The target is the RNA-binding protein S4 from Actinomycetes, or possibly one domain of it. The site is a stretch of helix with its flanking loops and a neighboring pair of strands.

Target sequence: MARLDSWLWAVRMYKTRSMATAAVRGGHVRVDDKLAKASQHVVTGQKVRLRKEQDEKLLEVVDPTLEKRVGAPLAQAAYIDRTPEKPPPINEMTGRVAVRDRGTGRPTKRDRRAIEKLRGRD

The starting design, a 69-residue minibinder: MTLEELVNDEEKFVYAAEQLGENGERLREAYREMPSREEREQFIRPQFILAMQYKGIDMDFDDFLRSLQ

Modelled complex:
């Protein structure tokens, strides 16, 4: 059974081992609904929840033995992705992607957007 | 601020992390569990890069720290 941070790196959830360790120590990873500990090891059947940018992923551990980064097919075989599906097409169909020109969950109303249009689109 | 300042000053580290919405108490505990300066340096940069990604901030890490001054 691998350390949680090594396993997350091994299954390609983080680009580097250092980033996986930082995510665990920083409180961005939960195992079975509890914040993960830095020294924690993974066990088959555990539910690993991790923060990604705007989303969360929920993984059920299948192969807890991977300690080194593997190719995508082997990585995907080591867990079951149980992340609830998101309905993102509706937001993109309305032409509003908060990330691009409005920021994530942008609080500033029309003021910031209008200013950006004046600067960029005279 | 600089990475060296964060490595050497727990309160500056926690303050900077909280500007990214991180849990200051959790990070303070993690910081204290790394008594070596080398270990803290190896932890801090990736931690902030991830936190910036979570906030959608597309900046150089050192530039972000500088902006907090």
């Amino acid at each position: 059974m691998a350390r949680l941070d090594s396993w997350l790196w091994a299954v390609r959830m983080y680009k580097t081992r250092s980033m996986a360790t930082a995510a665990v120590r920083g409180g961005h990873v939960r195992v079975d609904d509890k914040l993960a500990k830095a020294s924690q090891h993974v066990v088959t059947g555990q539910k690993v929840r991790l923060r990604k940018e705007q989303d969360e992923k929920l993984l059920e551990v299948v192969d807890p033995t991977l300690e080194k980064r593997v190719g995508a097919p082997l990585a995907q075989a080591a867990y079951i992705d149980r992340t609830p599906e998101k309905p993102p097409p509706i937001n993109e169909m309305t032409g509003r992607v908060a990330v691009r020109d409005r920021g994530t969950g942008r609080p500033t109303k029309r003021d910031r957007r209008a200013i950006e249009k004046l600067r960029g689109r005279d | 601020m600089t990475l060296e300042e964060l490595v050497n000053d727990e309160e500056k580290f926690v303050y900077a992390a909280e500007q990214l919405g991180e849990n200051g108490e959790r990070l303070r505990e993690a910081y204290r569990e790394m008594p070596s300066r080398e270990e803290r340096e190896q932890f801090i940069r990736p931690q902030f890069i991830l936190a910036m990604q979570y906030k959608g901030i597309d900046m150089d890490f050192d530039d972000f720290l500088r902006s907090l001054q």

The target's helix presents S18, M19, A22, A23, R25 and G26, with Y14, G27 and H28 in the loops on either side, while R51 through E56 run from one strand into the next. Each step makes swaps in the baseline, the best binder so far. All structures and outcomes here are computed, and none has been measured.

The first step pairs L27M with L50M, and in simulations of the complex this variant binds less favorably than the baseline. The binder's L27, on helix 3, rests against target G26, and its L50, on helix 4, covers a nonpolar patch of target Y14, M19, A22 and A23. Flexible methionines may fit less snugly, but the variant cannot be placed reliably enough to tell. Both swaps are dropped.

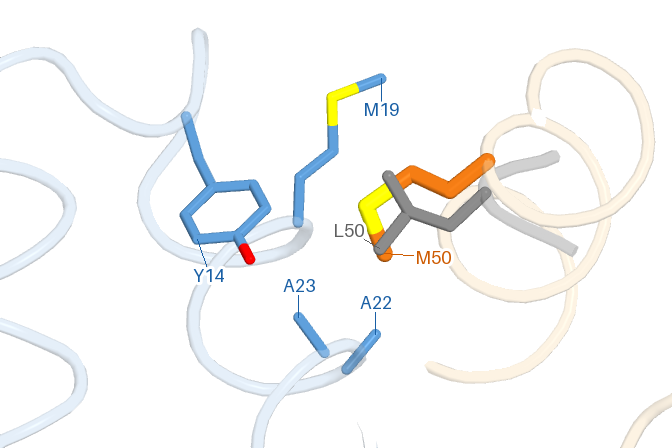
L50M beside target Y14, M19, A22 and A23, with the old side chain gray, the new one orange and target residues blue. Only one of the repeated predictions is pictured each time, with dashes for its possible hydrogen bonds; the description keeps to bonds found in a majority of the models.

Next come P46D and Q47N on helix 4, which seem to leave predicted affinity higher. Like the proline, the aspartate lies against target S18 and M19, but it also accepts a hydrogen bond from S18, a plausible source of the gain. Binder position 47 only grazes target A22 either way, and the salt bridge to target R25 passes from binder E39 to E33. Both swaps enter the baseline.

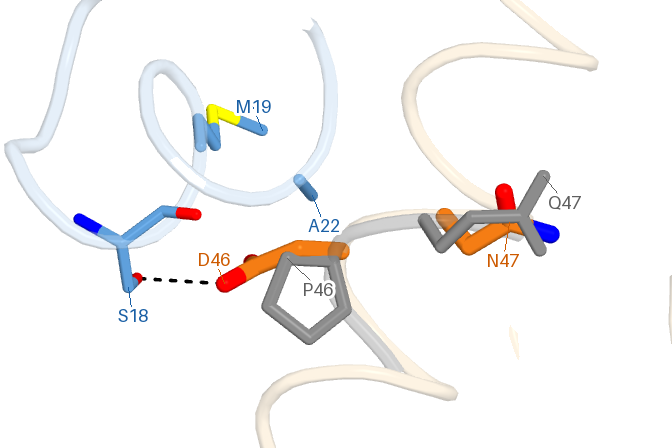
P46D and Q47N with target S18, M19 and A22.

With L50I and K55R, the computed affinity trails the baseline's. The isoleucine reaches target H28 but leaves Y14 and A22, and the arginine loses the lysine's faint touch on target Q54. Binder E22 gains a salt bridge to target R51, while binder I49 and Q53 lose their packing. Neither swap can be blamed alone, and neither is kept.

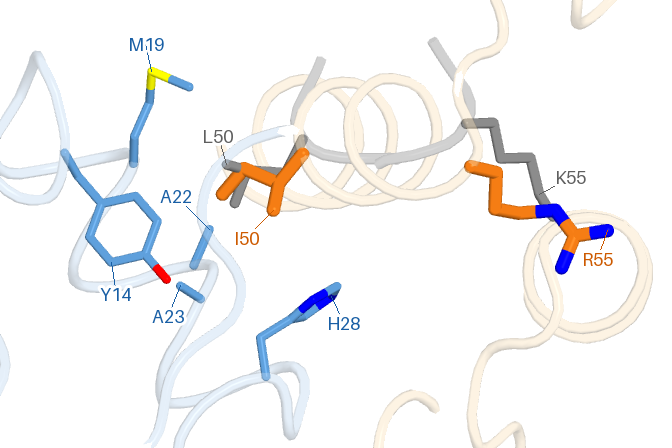
L50I and K55R with target Y14, M19, A22, A23 and H28.

Should E22W and R26K be adopted, the target is expected to be held far more weakly. The binder's loop residue E22 hydrogen-bonds to target H28, and its R26, on helix 3, to the backbone of target V24, R25 and A36. The variant has no dependable pose, though a bulky ring is probably a poor substitute for the carboxylate. The baseline stands.

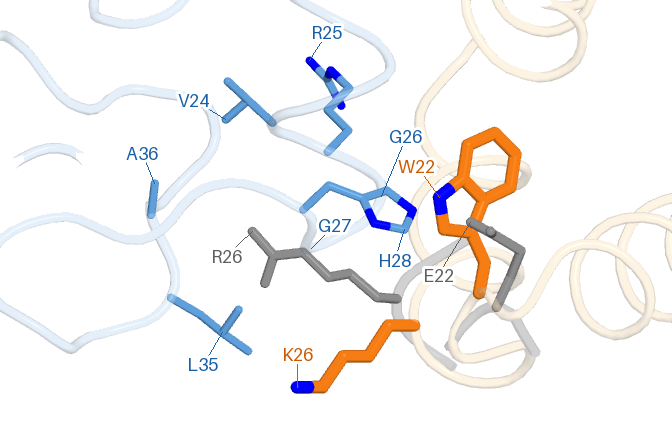
R26K and E22W, laid onto the earlier pose, with target V24 through H28, L35 and A36.

The D46E and K55Q variant binds much less favorably in simulation and is set aside. Binder K55 hardly meets target Q54, whereas binder D46 hydrogen-bonds to target S18. Glutamate's extra carbon might overshoot the serine, but the new geometry is too uncertain to show it.

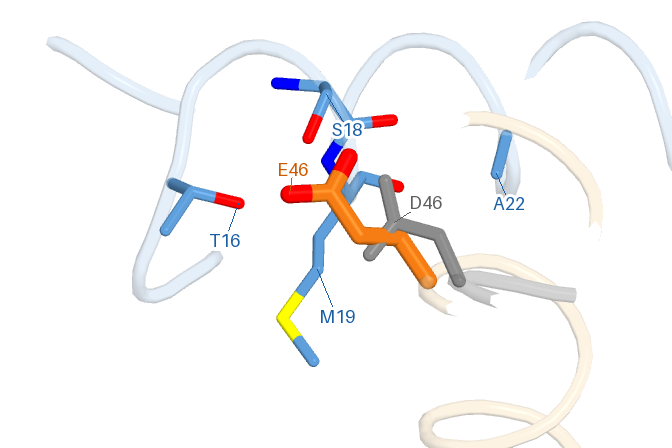
D46E, laid onto the earlier pose, with target T16, S18, M19 and A22.

It would seem that L27Q and L50I leave predicted affinity far higher. The glutamine hydrogen-bonds to the backbone of target G26, which a leucine side chain cannot do. The isoleucine trades target A22 for H28 while keeping Y14, M19 and A23. The binder also shifts: its E22 leaves target H28 for a salt bridge with R51, its N47 takes over the hydrogen bond to that histidine, and its F43 reaches target G26. Since L50I also appeared with K55R, its value may depend on its partner. This pair is carried forward.

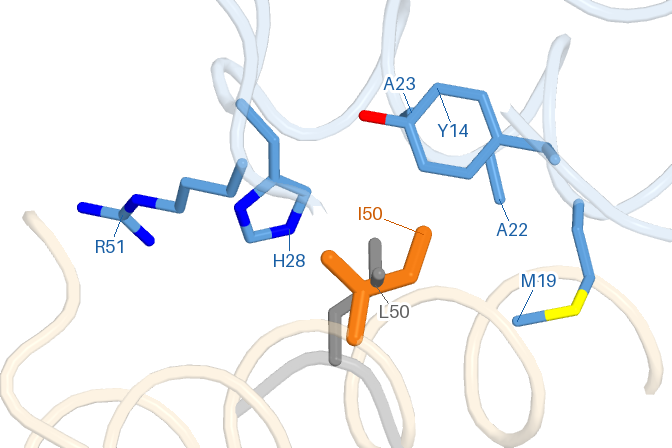
L50I, with the old binder laid onto the new pose, among target Y14, M19, A22, A23, H28 and R51.

The modelled affinity conferred by D46L and Y54M falls far short of the baseline's. Leucine cannot reproduce the aspartate's hydrogen bond to target S18. The tyrosine, late in helix 4, lies against target R51, Q54 and D55, with a backbone-to-backbone hydrogen bond to target E53. Without a trustworthy pose, either swap could be responsible, and both are discarded.

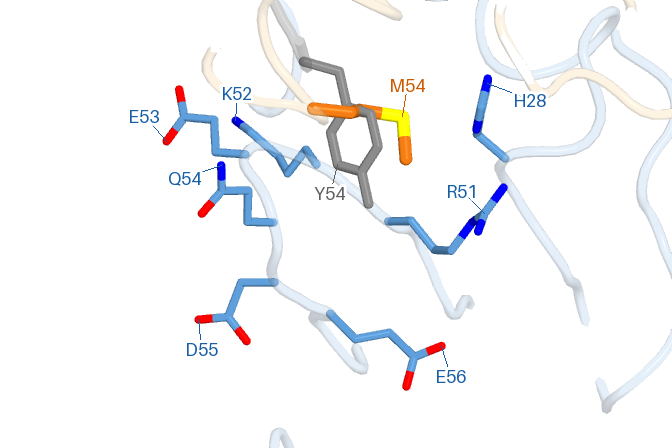
Y54M with target H28 and R51 through E56.

If Q19N and I50Q are adopted, the predicted hold on the target is much weaker. Binder Q19, on helix 2, merely brushes target D122, but binder I50 sits on the nonpolar patch, where burying an amide is likely costly. The variant's own contacts are uncertain, and the baseline is unchanged.

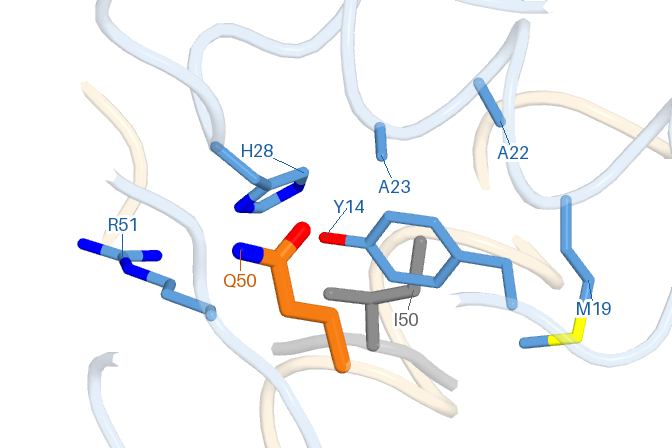
I50Q, laid onto the earlier pose, with target Y14, M19, A23 and H28.

In simulations, the R26M and Y54M variant binds far less favorably. Binder M26 touches target G27 and L35 in place of the arginine's hydrogen bonds to the backbone, and binder M54 settles against target H28, R51 and K52. As the pose moves, binder N47 and I50 both lose target H28, which may contribute to the cost. The pair is dropped.

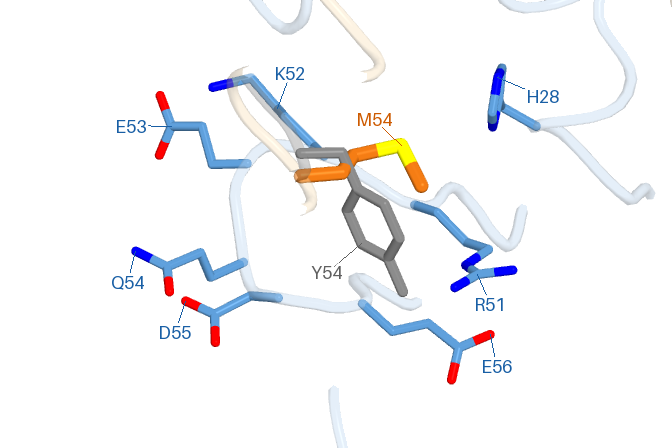
Y54M beside target H28 and R51 through E56.

Y15F with Y54Q appears to leave computed affinity much lower. Binder position 15 has no lasting contact in either form. The new glutamine hydrogen-bonds to target H28 and the backbone of R51, but gives up target E53, Q54 and D55. Added hydrogen bonds, it seems, need not repay the loss of a broad aromatic surface. Neither swap stays.

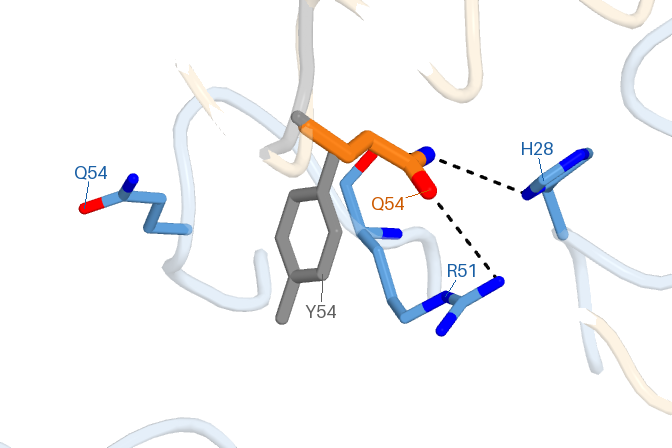
Y54Q, with the old binder laid onto the new pose, near target H28, R51 and Q54.

The affinity predicted for E22W and Q42N lags far behind the baseline's. Tryptophan cannot keep the glutamate's salt bridge to target R51, and asparagine shortens a side chain that leans on target S18. No reliable pose emerges, and the pair is set aside. Both E22W variants fare badly, which suggests, without isolating it, a preference for the acid.

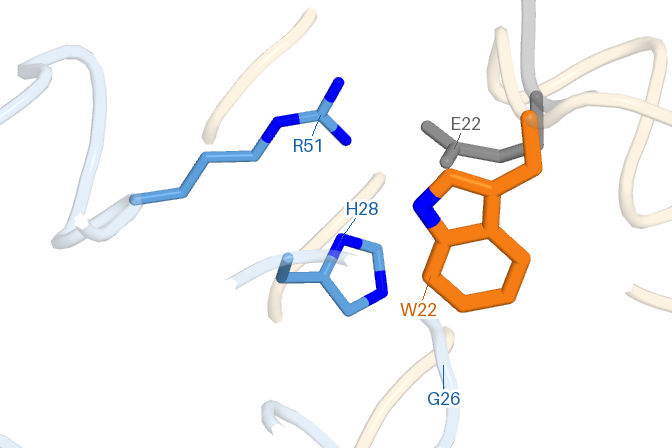
E22W, laid onto the earlier pose, with target G26, H28 and R51.

Should the binder take E33Q and I50V, the target is expected to be held much more loosely. The first swap removes the helix 3 charge that pairs with target R25, and the second trims a carbon from the side chain covering the nonpolar patch. Either could matter, but the variant's placement is unresolved. The baseline remains.

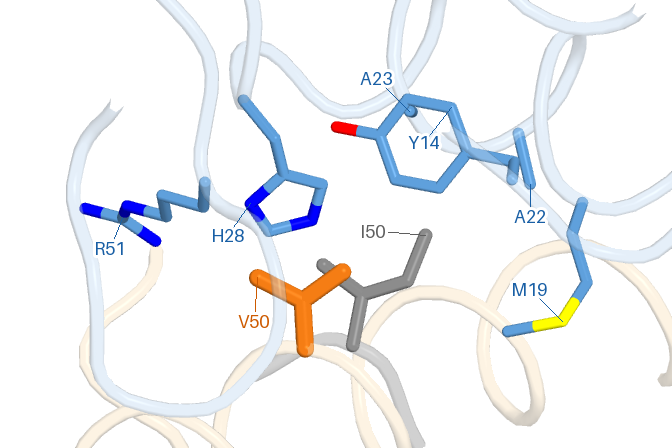
I50V, laid onto the earlier pose, with target Y14, M19, A23 and H28.

With R26K and F48L, the simulated binding is more favorable than the baseline's. The lysine rests on target G27, giving up the arginine's hydrogen bonds to the backbone of target V24 and A36. Binder position 48, on helix 4, makes no consistent target contact before or after, and binder Y54 loses target D55. These contacts do not explain the gain, though the result hints that tryptophan was the trouble when R26K came with E22W. Both swaps join the baseline.

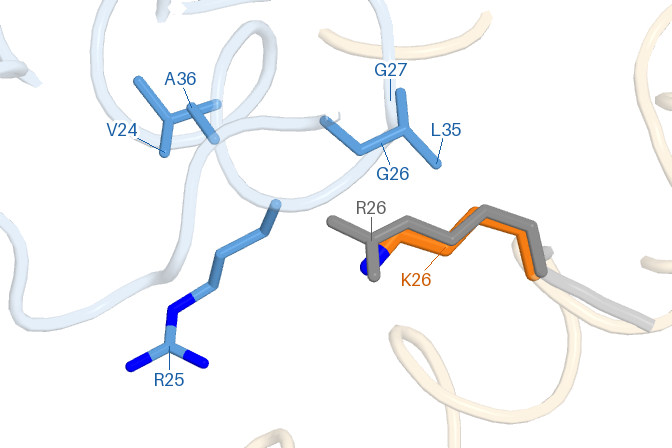
R26K with target V24 through G27, L35 and A36.

It would seem that K26R and I50L, both returns to starting residues, leave predicted affinity far lower. The arginine lies against target G26, G27 and L35 without recovering its hydrogen bonds, and the leucine exchanges target H28 for A22. In the shifted pose, binder N47 loses its bond to target H28, and binder Q53 and Y54 let go of target E53. The reversions are dropped.

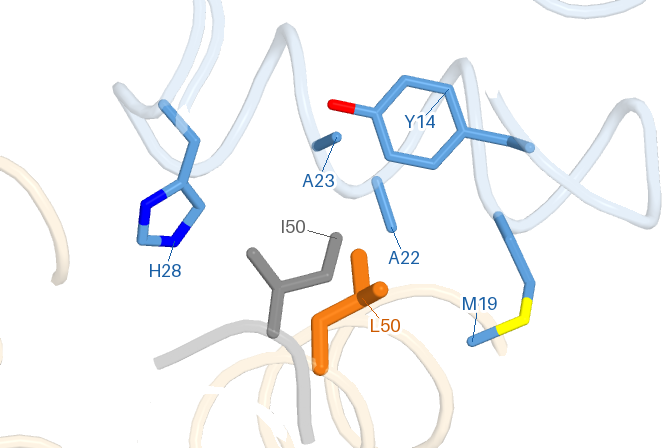
I50L with target Y14, M19, A22, A23 and H28.

The computed affinity conferred by I50L and G56Q trails the baseline's by a wide margin. The glutamine, in a binder loop, adds a hydrogen bond to target Q54, which the glycine only skimmed. However, the leucine again trades target H28 for A22, the pose moves, and binder Q53 and Y54 lose target E53. Neither swap is retained.

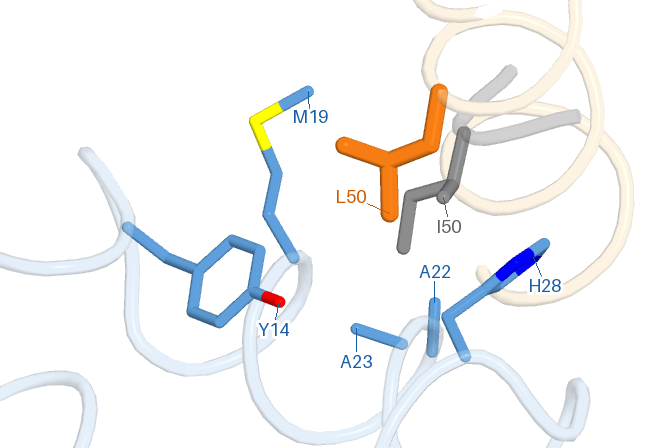
I50L against target Y14, M19, A22, A23 and H28.

Should F43Y and D46S be adopted, the modelled grip on the target is far weaker. The phenylalanine, on helix 4, spans target A22, R25 and G26, whereas the tyrosine keeps only A22, perhaps because its hydroxyl is hard to accommodate. The serine still touches target M19 but lacks the bond to S18. The binder shifts, its E22 loses target R51, and the pair is discarded.

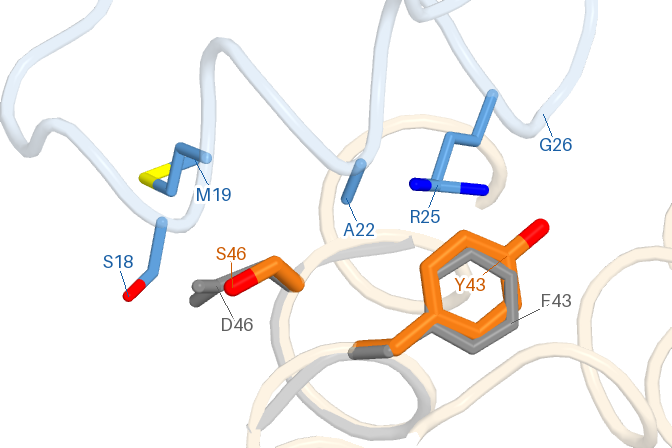
F43Y and D46S, with the old binder laid onto the new pose, near target S18, M19, A22, R25 and G26.

In simulation, the F43V and Q53N variant binds much less favorably. Both swaps shrink helix 4 side chains, one lying across the target's helix and the other against target E53. They may no longer reach, although the pose is too doubtful to confirm this. The baseline holds.

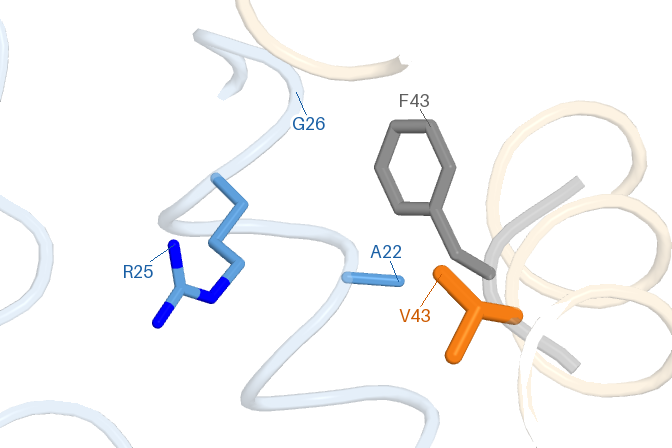
F43V, laid onto the earlier pose, with target A22, R25 and G26.

K26Y with I50L appears to leave predicted affinity much lower, and is not kept. The tyrosine retains target G27 and adds L35, while the leucine once more takes target A22 over H28, and binder N47 loses its bond to that histidine. The recurring pattern points toward I50L, although that swap is never made alone.

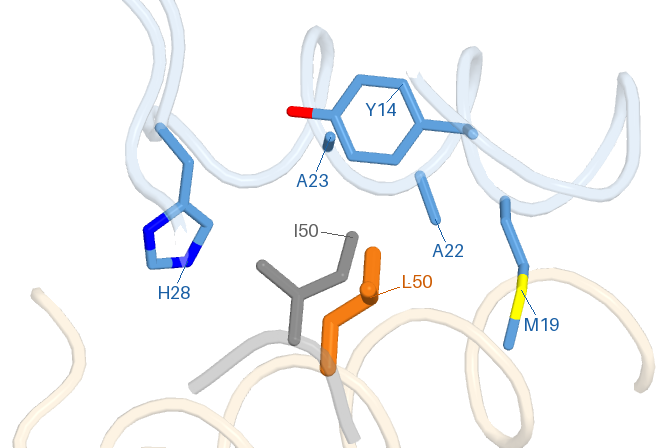
I50L among target Y14, M19, A22, A23 and H28.

The best design overall carries R26K, L27Q, P46D, Q47N, F48L and L50I, and is predicted to bind far better than the start.

Final sequence: MTLEELVNDEEKFVYAAEQLGENGEKQREAYREMPSREEREQFIRDNLIIAMQYKGIDMDFDDFLRSLQ

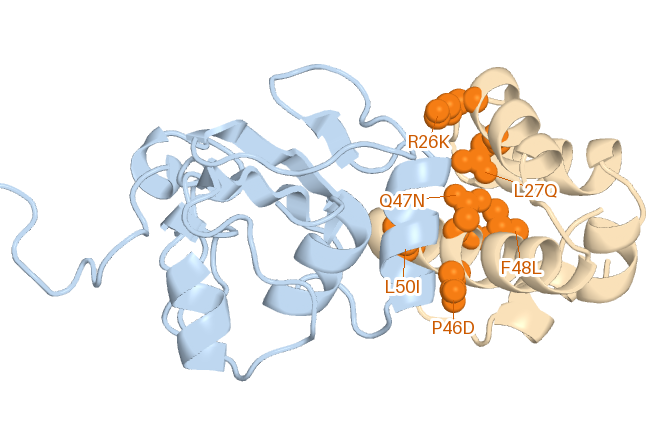
The final complex, with the target pale blue, the binder pale orange and side chains that differ from the start as orange spheres.

Because the swaps come in pairs, what this target wants at any one position is an inference. The predictions favor a hydrophobic center on binder helix 4: isoleucine at 50 against target Y14, M19, A23 and H28, phenylalanine at 43 across the target's helix, and tyrosine at 54 against target R51 and Q54. Around it they favor acids at binder 22 and 33 for target R51 and R25, aspartate at 46 for target S18, asparagine at 47 for target H28, and glutamine at 27 for the backbone of target G26. Lysine at binder 26 is favored in company with leucine at 48.

The predictions argue against removing those acids, lengthening the aspartate, or replacing the rings at binder 43 and 54. Once the surrounding hydrogen bonds are in place, they also disfavor a smaller, polar or differently branched side chain at binder 50, even when the accompanying swap adds a contact at the rim.